Redesigning a minibinder against a Macrococcus DinB family protein

The target is a DinB family protein from Macrococcus.

Target sequence: MNSIDVLILNMSEVRRRSEIVWKSIDKKYYEFKPDQDALTIYEMIKHVLQSEYMYHEMFIKGGSIEEIPTPYDDIYNSIEELIIVSKKYKDEYKEFIKKLNEDDLTNIKIDRSQDAGYIRTIGDMIERVTFHEAVHLGQLLDYMRTAGIERPRIWD

Starting sequence of the 64-residue minibinder: NDKEVKEEFEKNYSEGKSIMKLAKSLFKNGKISKKEAEKLYKKGKKIADKAVRLYLAYQIENGE

The predicted pose of the binder on its target:
């Protein structure tokens, strides 16, 4: 298993666990949030998926976010539809990663210096996308505990 | 700050969506042609999409 295979394995397992949790959430809880300034449950899931799409397009463009579409914006109230639409974009993102070789992970740079003050390797940025989803999965599980929503088991 | 950025997003997003809704209403009521409605709708959508894109970029680099 090379480094590309490990990246794909990690992101696949995080998404598999995310989808178990996402699918378990009854629509009546979509608008729950712990405070006024927080994302709701529904907004958080949409944010994760829209973020992955933006990161993928950003990587193709070397760090630019200009003219990147927002394909999830018009999906207002359906986790099921979010998941269905996400399959195409997840497959495209995985195919992009599979075309990289191990040297690309350190040699390709993503330049966010003008907008966010950093330049990072594409390997680091791919791991950032997976980390971001995992952070929000943890937040979502805590939201569900706070709201009294039964949480599925994901530690198989 | 995060509140000011969110408020700016909401303002710009709502403006774009209002233009899109206006385009649909004017066409439905016979006030403008199909081509005029499509142009106005596209203008509103461009504003809304830009607002979403900029806010999402802010979020992923500032705490979400």
């Amino acid at each position: 298993m090379n480094s590309i295979d490990v990246l794909i394995l990690n992101m696949s397992e995080v998404r598999r666990r995310s989808e178990i949790v996402w699918k378990s959430i009854d629509k009546k809880y979509y608008e729950f949030k712990p405070d006024q300034d927080a994302l709701t449950i529904y907004e958080m899931i949409k944010h994760v998926l829209q973020s992955e799409y933006m990161y993928h397009e950003m990587f193709i463009k070397g760090g630019s976010i200009e003219e990147i579409p927002t394909p999830y914006d018009d999906i207002y109230n359906s986790i099921e539809e979010l998941i269905i639409v996400s399959k195409k974009y997840k497959d495209e993102y995985k195919e992009f990663i599979k075309k990289l070789n191990e040297d690309d992970l350190t040699n390709i740079k993503i330049d966010r210096s003008q907008d966010a003050g950093y330049i990072r390797t594409i390997g680091d940025m791919i791991e950032r996308v997976t980390f971001h989803e995992a952070v929000h999965l943890g937040q979502l599980l805590d939201y569900m505990r706070t709201a009294g929503i039964e949480r599925p088991r994901i530690w198989d | 700050n995060d509140k000011e950025v969110k408020e700016e997003f909401e303002k710009n997003y709502s403006e774009g969506k209002s233009i899109m809704k206006l385009a649909k209403s004017l066409f439905k009521n016979g006030k403008i042609s199909k081509k005029e409605a499509e142009k106005l709708y596209k203008k509103g959508k461009k504003i809304a999409d830009k607002a979403v894109r900029l806010y999402l970029a802010y979020q992923i680099e500032n705490g979400e």

All structures and binding effects described here are computed predictions, and none has been measured in an experiment.

What happens when the starting binder takes R53A in its second helix and E64H at its tail? The pair is predicted to weaken binding greatly. Arg53 lies against the target's Met54 and Ile68 and hydrogen bonds to the backbone of Ile65. Alanine touches Met54 and Ile65 but loses Ile68 and the hydrogen bond. At the tail, Glu64 rests on the target's Leu39 and His47 while its backbone bonds to His47, His132 and His136, and histidine keeps only the bond to His136. Either loss could matter. The starting design remains the template, the best design so far and the basis for the next candidate.

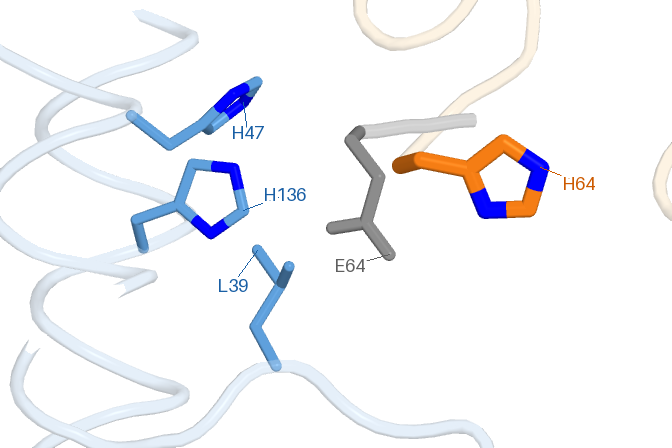
E64H near the target's Leu39, His47 and His136, with the old side chain in gray, the new one in orange and target residues in blue. In every panel, a dashed line is a polar contact in that particular model; a bond that most other predictions lack is treated as absent in the text.

How does the binder fare with Y13K in the first helix and A57G in the second? This candidate is computed to be strongly unfavorable. Tyr13 leans on the target's Asp73 and hydrogen bonds to it, whereas lysine forms a salt bridge. Position 57 only grazes the target's Met54 and Ile65, before and after. Elsewhere, the binder's Lys17 loses its bond to target Tyr76, and Arg53 shifts from target Met54 toward Glu66 and Glu67. Glycine may also loosen the helix, though the effects of the replacements cannot be separated.

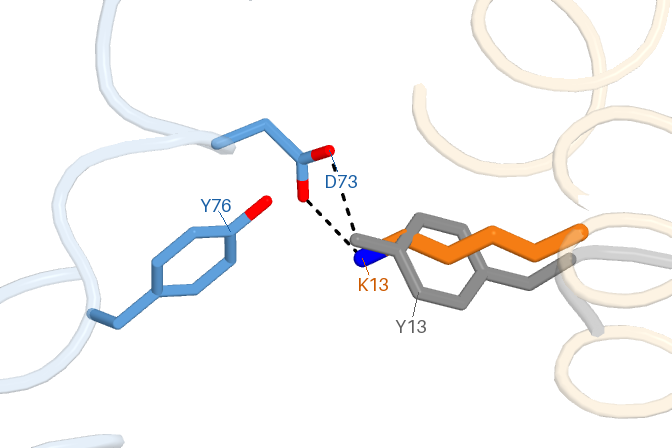
Y13K beside the target's Asp73 and Tyr76.

What about V52F in the second helix together with E64L? Binding is predicted to weaken sharply, and the binder has no reliable placement from which to read new contacts. In the template, Val52 sits against the target's Thr70, where a phenyl ring may be too bulky. Leucine also removes a negative charge from the tail, beside the target's histidines.

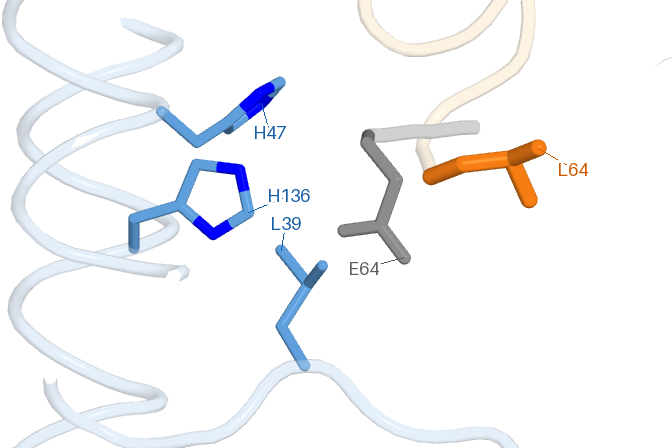
E64L with the target's Leu39, His47 and His136.

What do Y13R and A57M do together? They are predicted to strengthen binding. Arg13 forms a salt bridge with the target's Asp73, in place of tyrosine's neutral hydrogen bond, and also bonds to Tyr76. Where Ala57 hardly reached the target, methionine settles onto its Met54, Met58 and Ile65. The binder's Lys17 trades its bond with Tyr76 for a salt bridge to Asp73. Better charge pairing and fuller cover of a hydrophobic patch are both plausible causes, and both replacements pass into the new template.

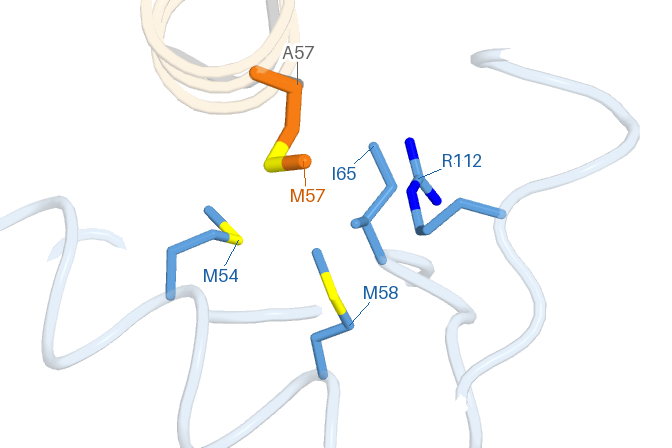
A57M among the target's Met54, Met58, Ile65 and Arg112.

How does this template respond to K17T in the first helix and Q59F in the second? The result is computed to be highly unfavorable, with no dependable bound arrangement. Lys17 had paired with the target's Asp73 and Asp74, salt bridges that a short, neutral threonine cannot make. Gln59 had rested on the target's His47, in a polar setting that may suit a large hydrophobic ring poorly.

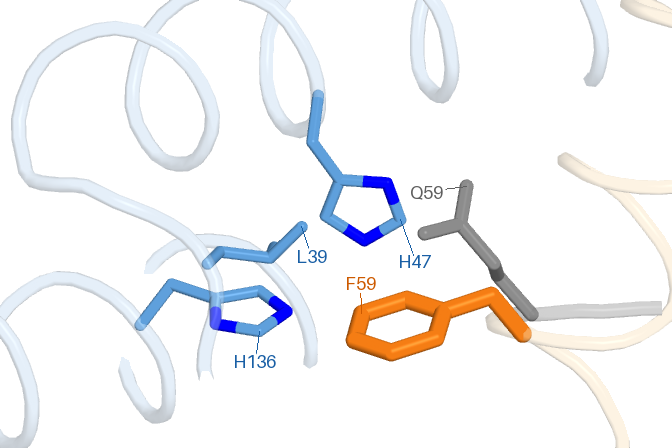
Q59F near the target's Leu39, His47 and His136.

What if M57Y is combined with E64H? A large weakening of binding is predicted, and the binder's position becomes uncertain. Tyrosine swaps the flexible Met57 for a rigid ring with a hydroxyl, which could be costly to bury against the target's Met54, Met58 and Ile65. However, histidine at the tail has now appeared in two poor candidates, so the blame cannot be pinned on tyrosine.

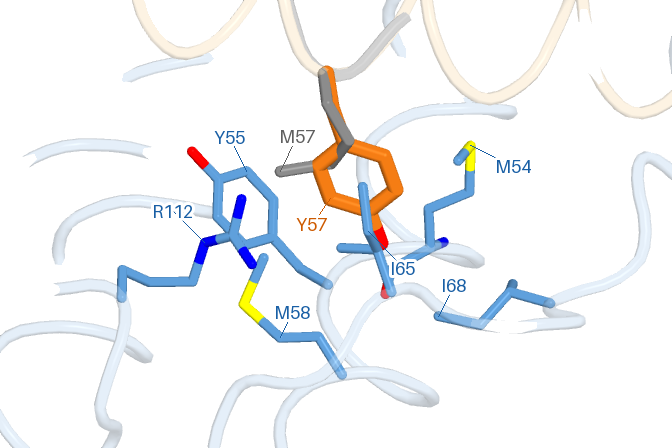
M57Y with the target's Met54, Tyr55, Met58, Ile65, Ile68 and Arg112.

Where do V52Q and I60F, both in the second helix, take the design? They are computed to be very unfavorable, and no trustworthy complex emerges. In the template, Val52 touches the target's Thr70 and Asp73, and Ile60 lies against its Tyr55. Both replacements put a larger side chain where a compact, branched one already meets the target, so crowding is a reasonable guess.

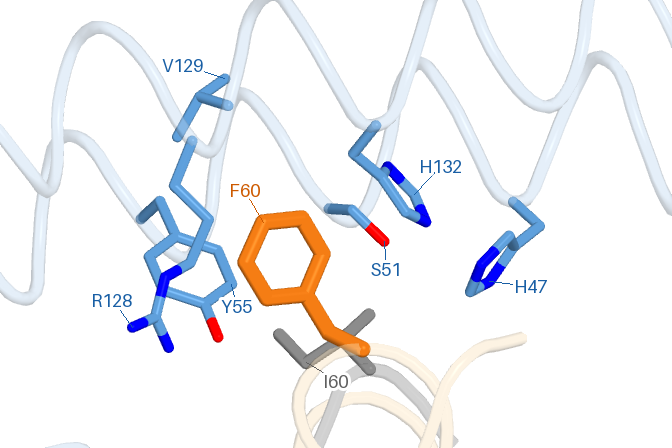
I60F amid the target's His47, Ser51, Tyr55, Arg128, Val129 and His132.

What comes of changing only the tail, with G63R and E64L? Predicted binding is essentially unchanged, and the template stays. Position 63 makes no lasting contact as either glycine or arginine. Leu64 rests on the target's His47 and His136, giving up the contact with Leu39 and the backbone hydrogen bonds seen with glutamate. This suggests that Glu64 is replaceable, and that V52F was the likelier problem when it accompanied E64L, although that was on an earlier template.

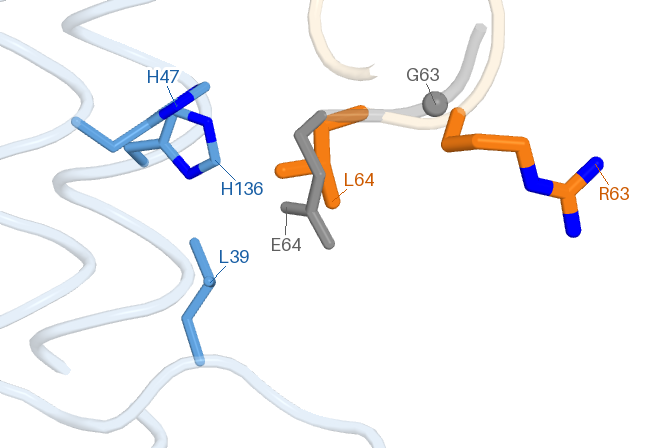
G63R and E64L by the target's Leu39, His47 and His136.

What is the effect of R53E with L56A in the second helix? Together they are predicted to weaken binding severely, leaving no well-defined complex. In this template Arg53 stretches across the target's Met54, Ile65, Glu67 and Ile68 and bonds to the backbone of Ile65 and Ile68. A glutamate side chain cannot donate those hydrogen bonds and may be repelled by Glu67. Alanine, meanwhile, removes most of the side chain with which Leu56 covers the target's Gln50, Ser51 and Met54.

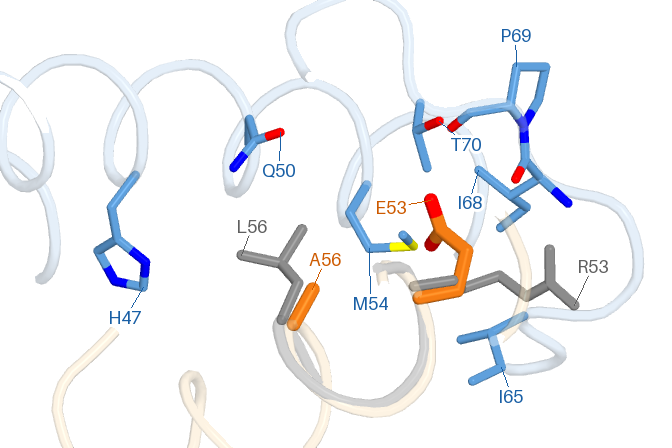
R53E and L56A laid onto the template's pose, near target residues including Gln50, Met54, Ile65 and Ile68.

And what of L56V with M57F? This combination is computed to be favorable. Val56 keeps leucine's contacts with the target's Gln50 and Met54 but lets go of Ser51. Phe57 covers the target's Met54, Met58 and Ile65, as methionine did, and extends to Ile68. The ring probably fits this hydrophobic patch well, without the hydroxyl of the tyrosine tried earlier, and a smaller neighbor may help it settle. Neither replacement is tested alone, and both are carried into the template.

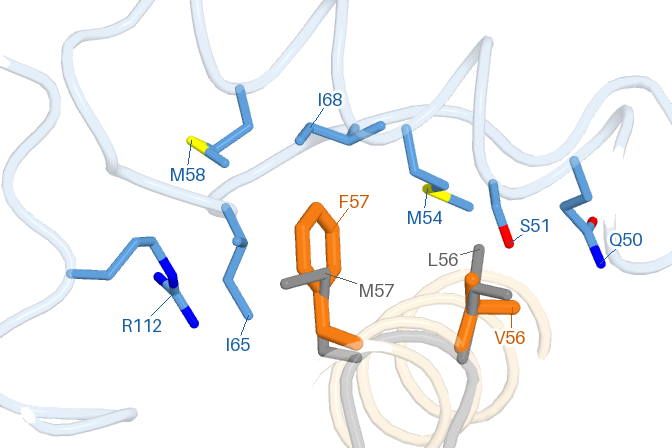
L56V and M57F with the target's Gln50, Ser51, Met54, Met58, Ile65, Ile68 and Arg112.

How do two leucines in the second helix, D49L and R53L, perform? They are predicted to weaken binding by a wide margin, and the binder cannot be placed with confidence. The template's Asp49 touches and hydrogen bonds to the target's Thr70, while Arg53 bonds to the backbone of target Ile65. Leucine side chains can make neither bond, which suggests that this target loop needs polar partners as well as hydrophobic cover.

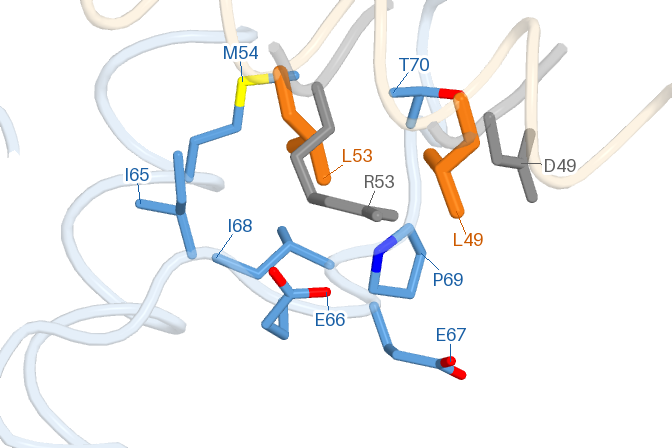
D49L and R53L beside the target's Met54 and its loop from Ile65 to Thr70.

What follows from pairing F57T with E64L? The candidate is computed to be strongly unfavorable. Of the target patch under Phe57, threonine retains only Ile65, losing Met54, Met58 and Ile68. Leu64 keeps backbone bonds to the target's His47 and His136 but loses the His132 bond and glutamate's packing. Since E64L was tolerated alongside G63R, the small, polar residue at position 57 is the more probable cause.

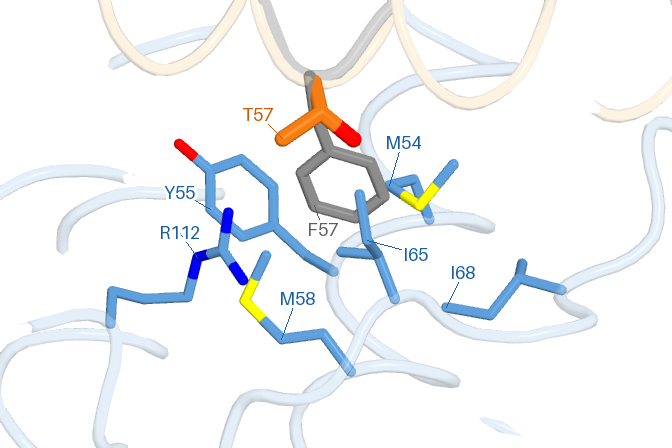
F57T facing the target's Met54, Tyr55, Met58, Ile65, Ile68 and Arg112.

What happens with K17H and V56L, which returns position 56 to leucine? Binding is predicted to weaken greatly. Lys17's salt bridges to the target's Asp73 and Asp74 disappear, and the shorter, mostly neutral histidine only brushes Asp73 and Tyr76. Leu56 meets the target's Gln50 and Met54 just as valine does. Leucine also served in earlier templates, so the lost charge looks like the main cost, though leucine might fit less well beside Phe57.

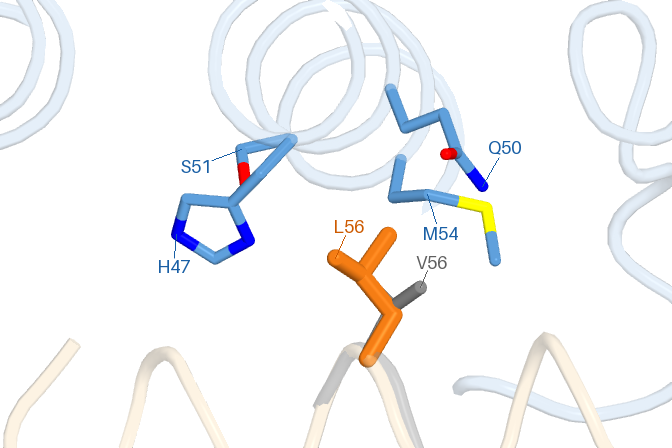
V56L next to the target's His47, Gln50, Ser51 and Met54.

How does L54N in the second helix work out alongside F57I? The pair is computed to be unfavorable. The binder's position 54 scarcely reaches the target's Ile65 as either leucine or asparagine. Ile57 holds on to Ile65 but loses phenylalanine's contacts with target Met54, Met58 and Ile68. Hydrophobic character alone seems insufficient here, and the side chain probably needs enough reach to span the patch.

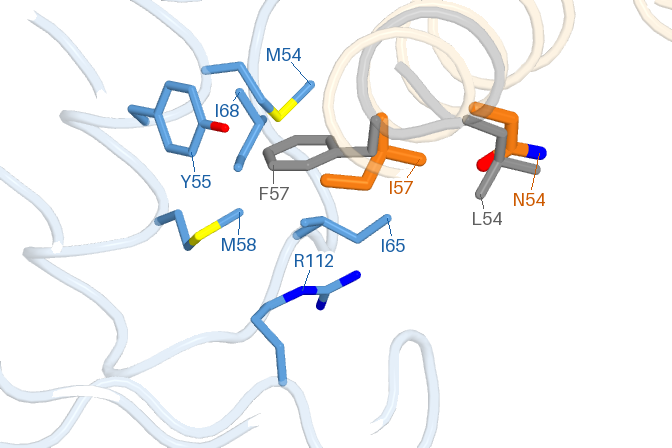
L54N and F57I with the target's Met54, Tyr55, Met58, Ile65, Ile68 and Arg112.

What does R53M do in company with L54F? This candidate is predicted to weaken binding. Met53 lies against the target's Met54 and Ile65 but lacks arginine's backbone hydrogen bond and Ile68 contact. Phe54 now sits properly against target Ile65, and the binder's Lys46 gains a salt bridge to target Glu67. In exchange, Phe57 loses target Ile68, and the binder's Glu61 parts from target Arg112 and Ala116. The new contacts apparently do not make up for those lost.

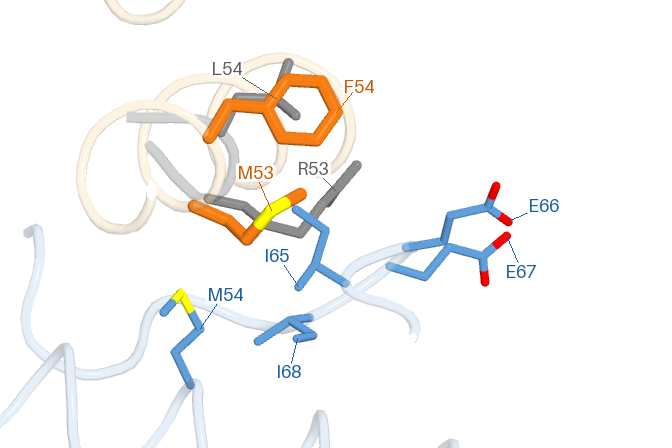
R53M and L54F near the target's Met54, Ile65, Glu66, Glu67 and Ile68.

What is the result of replacing two acidic residues in the second helix, through D49S and E61L? The change is computed to be highly unfavorable, and it leaves the binding geometry unresolved. In the template, Glu61 forms a salt bridge with the target's Arg112, rests on Ala116 and Tyr118, and hydrogen bonds to Tyr118. Leucine could preserve only the packing. Serine may also be too short to reproduce Asp49's bond to target Thr70, so either replacement could be responsible.

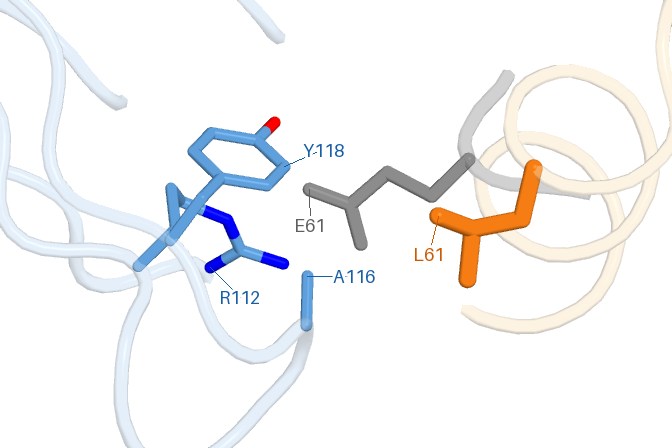
E61L beside the target's Arg112, Ala116 and Tyr118.

The best design overall carries Y13R, L56V and A57F, with position 57 reached by way of methionine. It is predicted to bind more strongly than the starting design, and its interface is modelled with confidence.

Final sequence: NDKEVKEEFEKNRSEGKSIMKLAKSLFKNGKISKKEAEKLYKKGKKIADKAVRLYVFYQIENGE

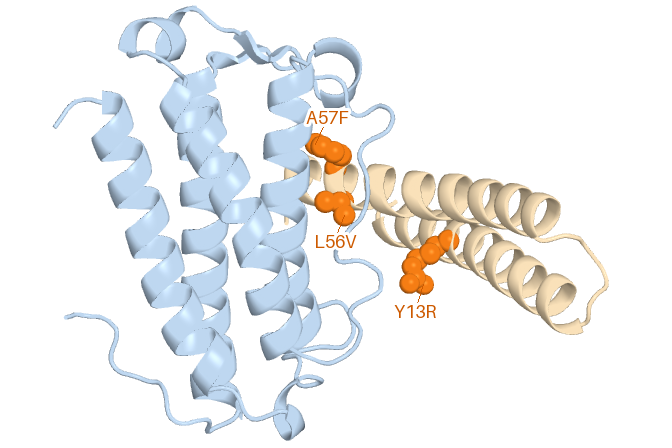
The whole final complex, with the target in pale blue, the binder in pale orange and the side chains that differ from the start as orange spheres.

Because every candidate changes two positions, the lessons for single residues are inferences. On the binder's first helix, the predictions favor long, positively charged side chains, Arg13 and Lys17, facing the target's acidic loop at Asp73 and Asp74. On the second helix they favor a large hydrophobic residue at position 57 to span the target's Met54, Met58, Ile65 and Ile68, with phenylalanine beside Val56 the best combination tried. Around that core they favor keeping polar partners: Asp49 for target Thr70, Arg53 for the backbone of target Ile65, Gln59 for target His47, and Glu61 for target Arg112 and Tyr118. Compact Val52 and Ile60 complete the packing, while the tail appears to tolerate Arg63 with Leu64.

The predictions argue against losing the positive charge at binder position 17 or 53, enlarging position 52, 59 or 60, and removing the acids at 49 and 61. Candidates with histidine at 64 also fare poorly, as do those whose residue at 57 carries a hydroxyl or is too short to cover the target's hydrophobic patch.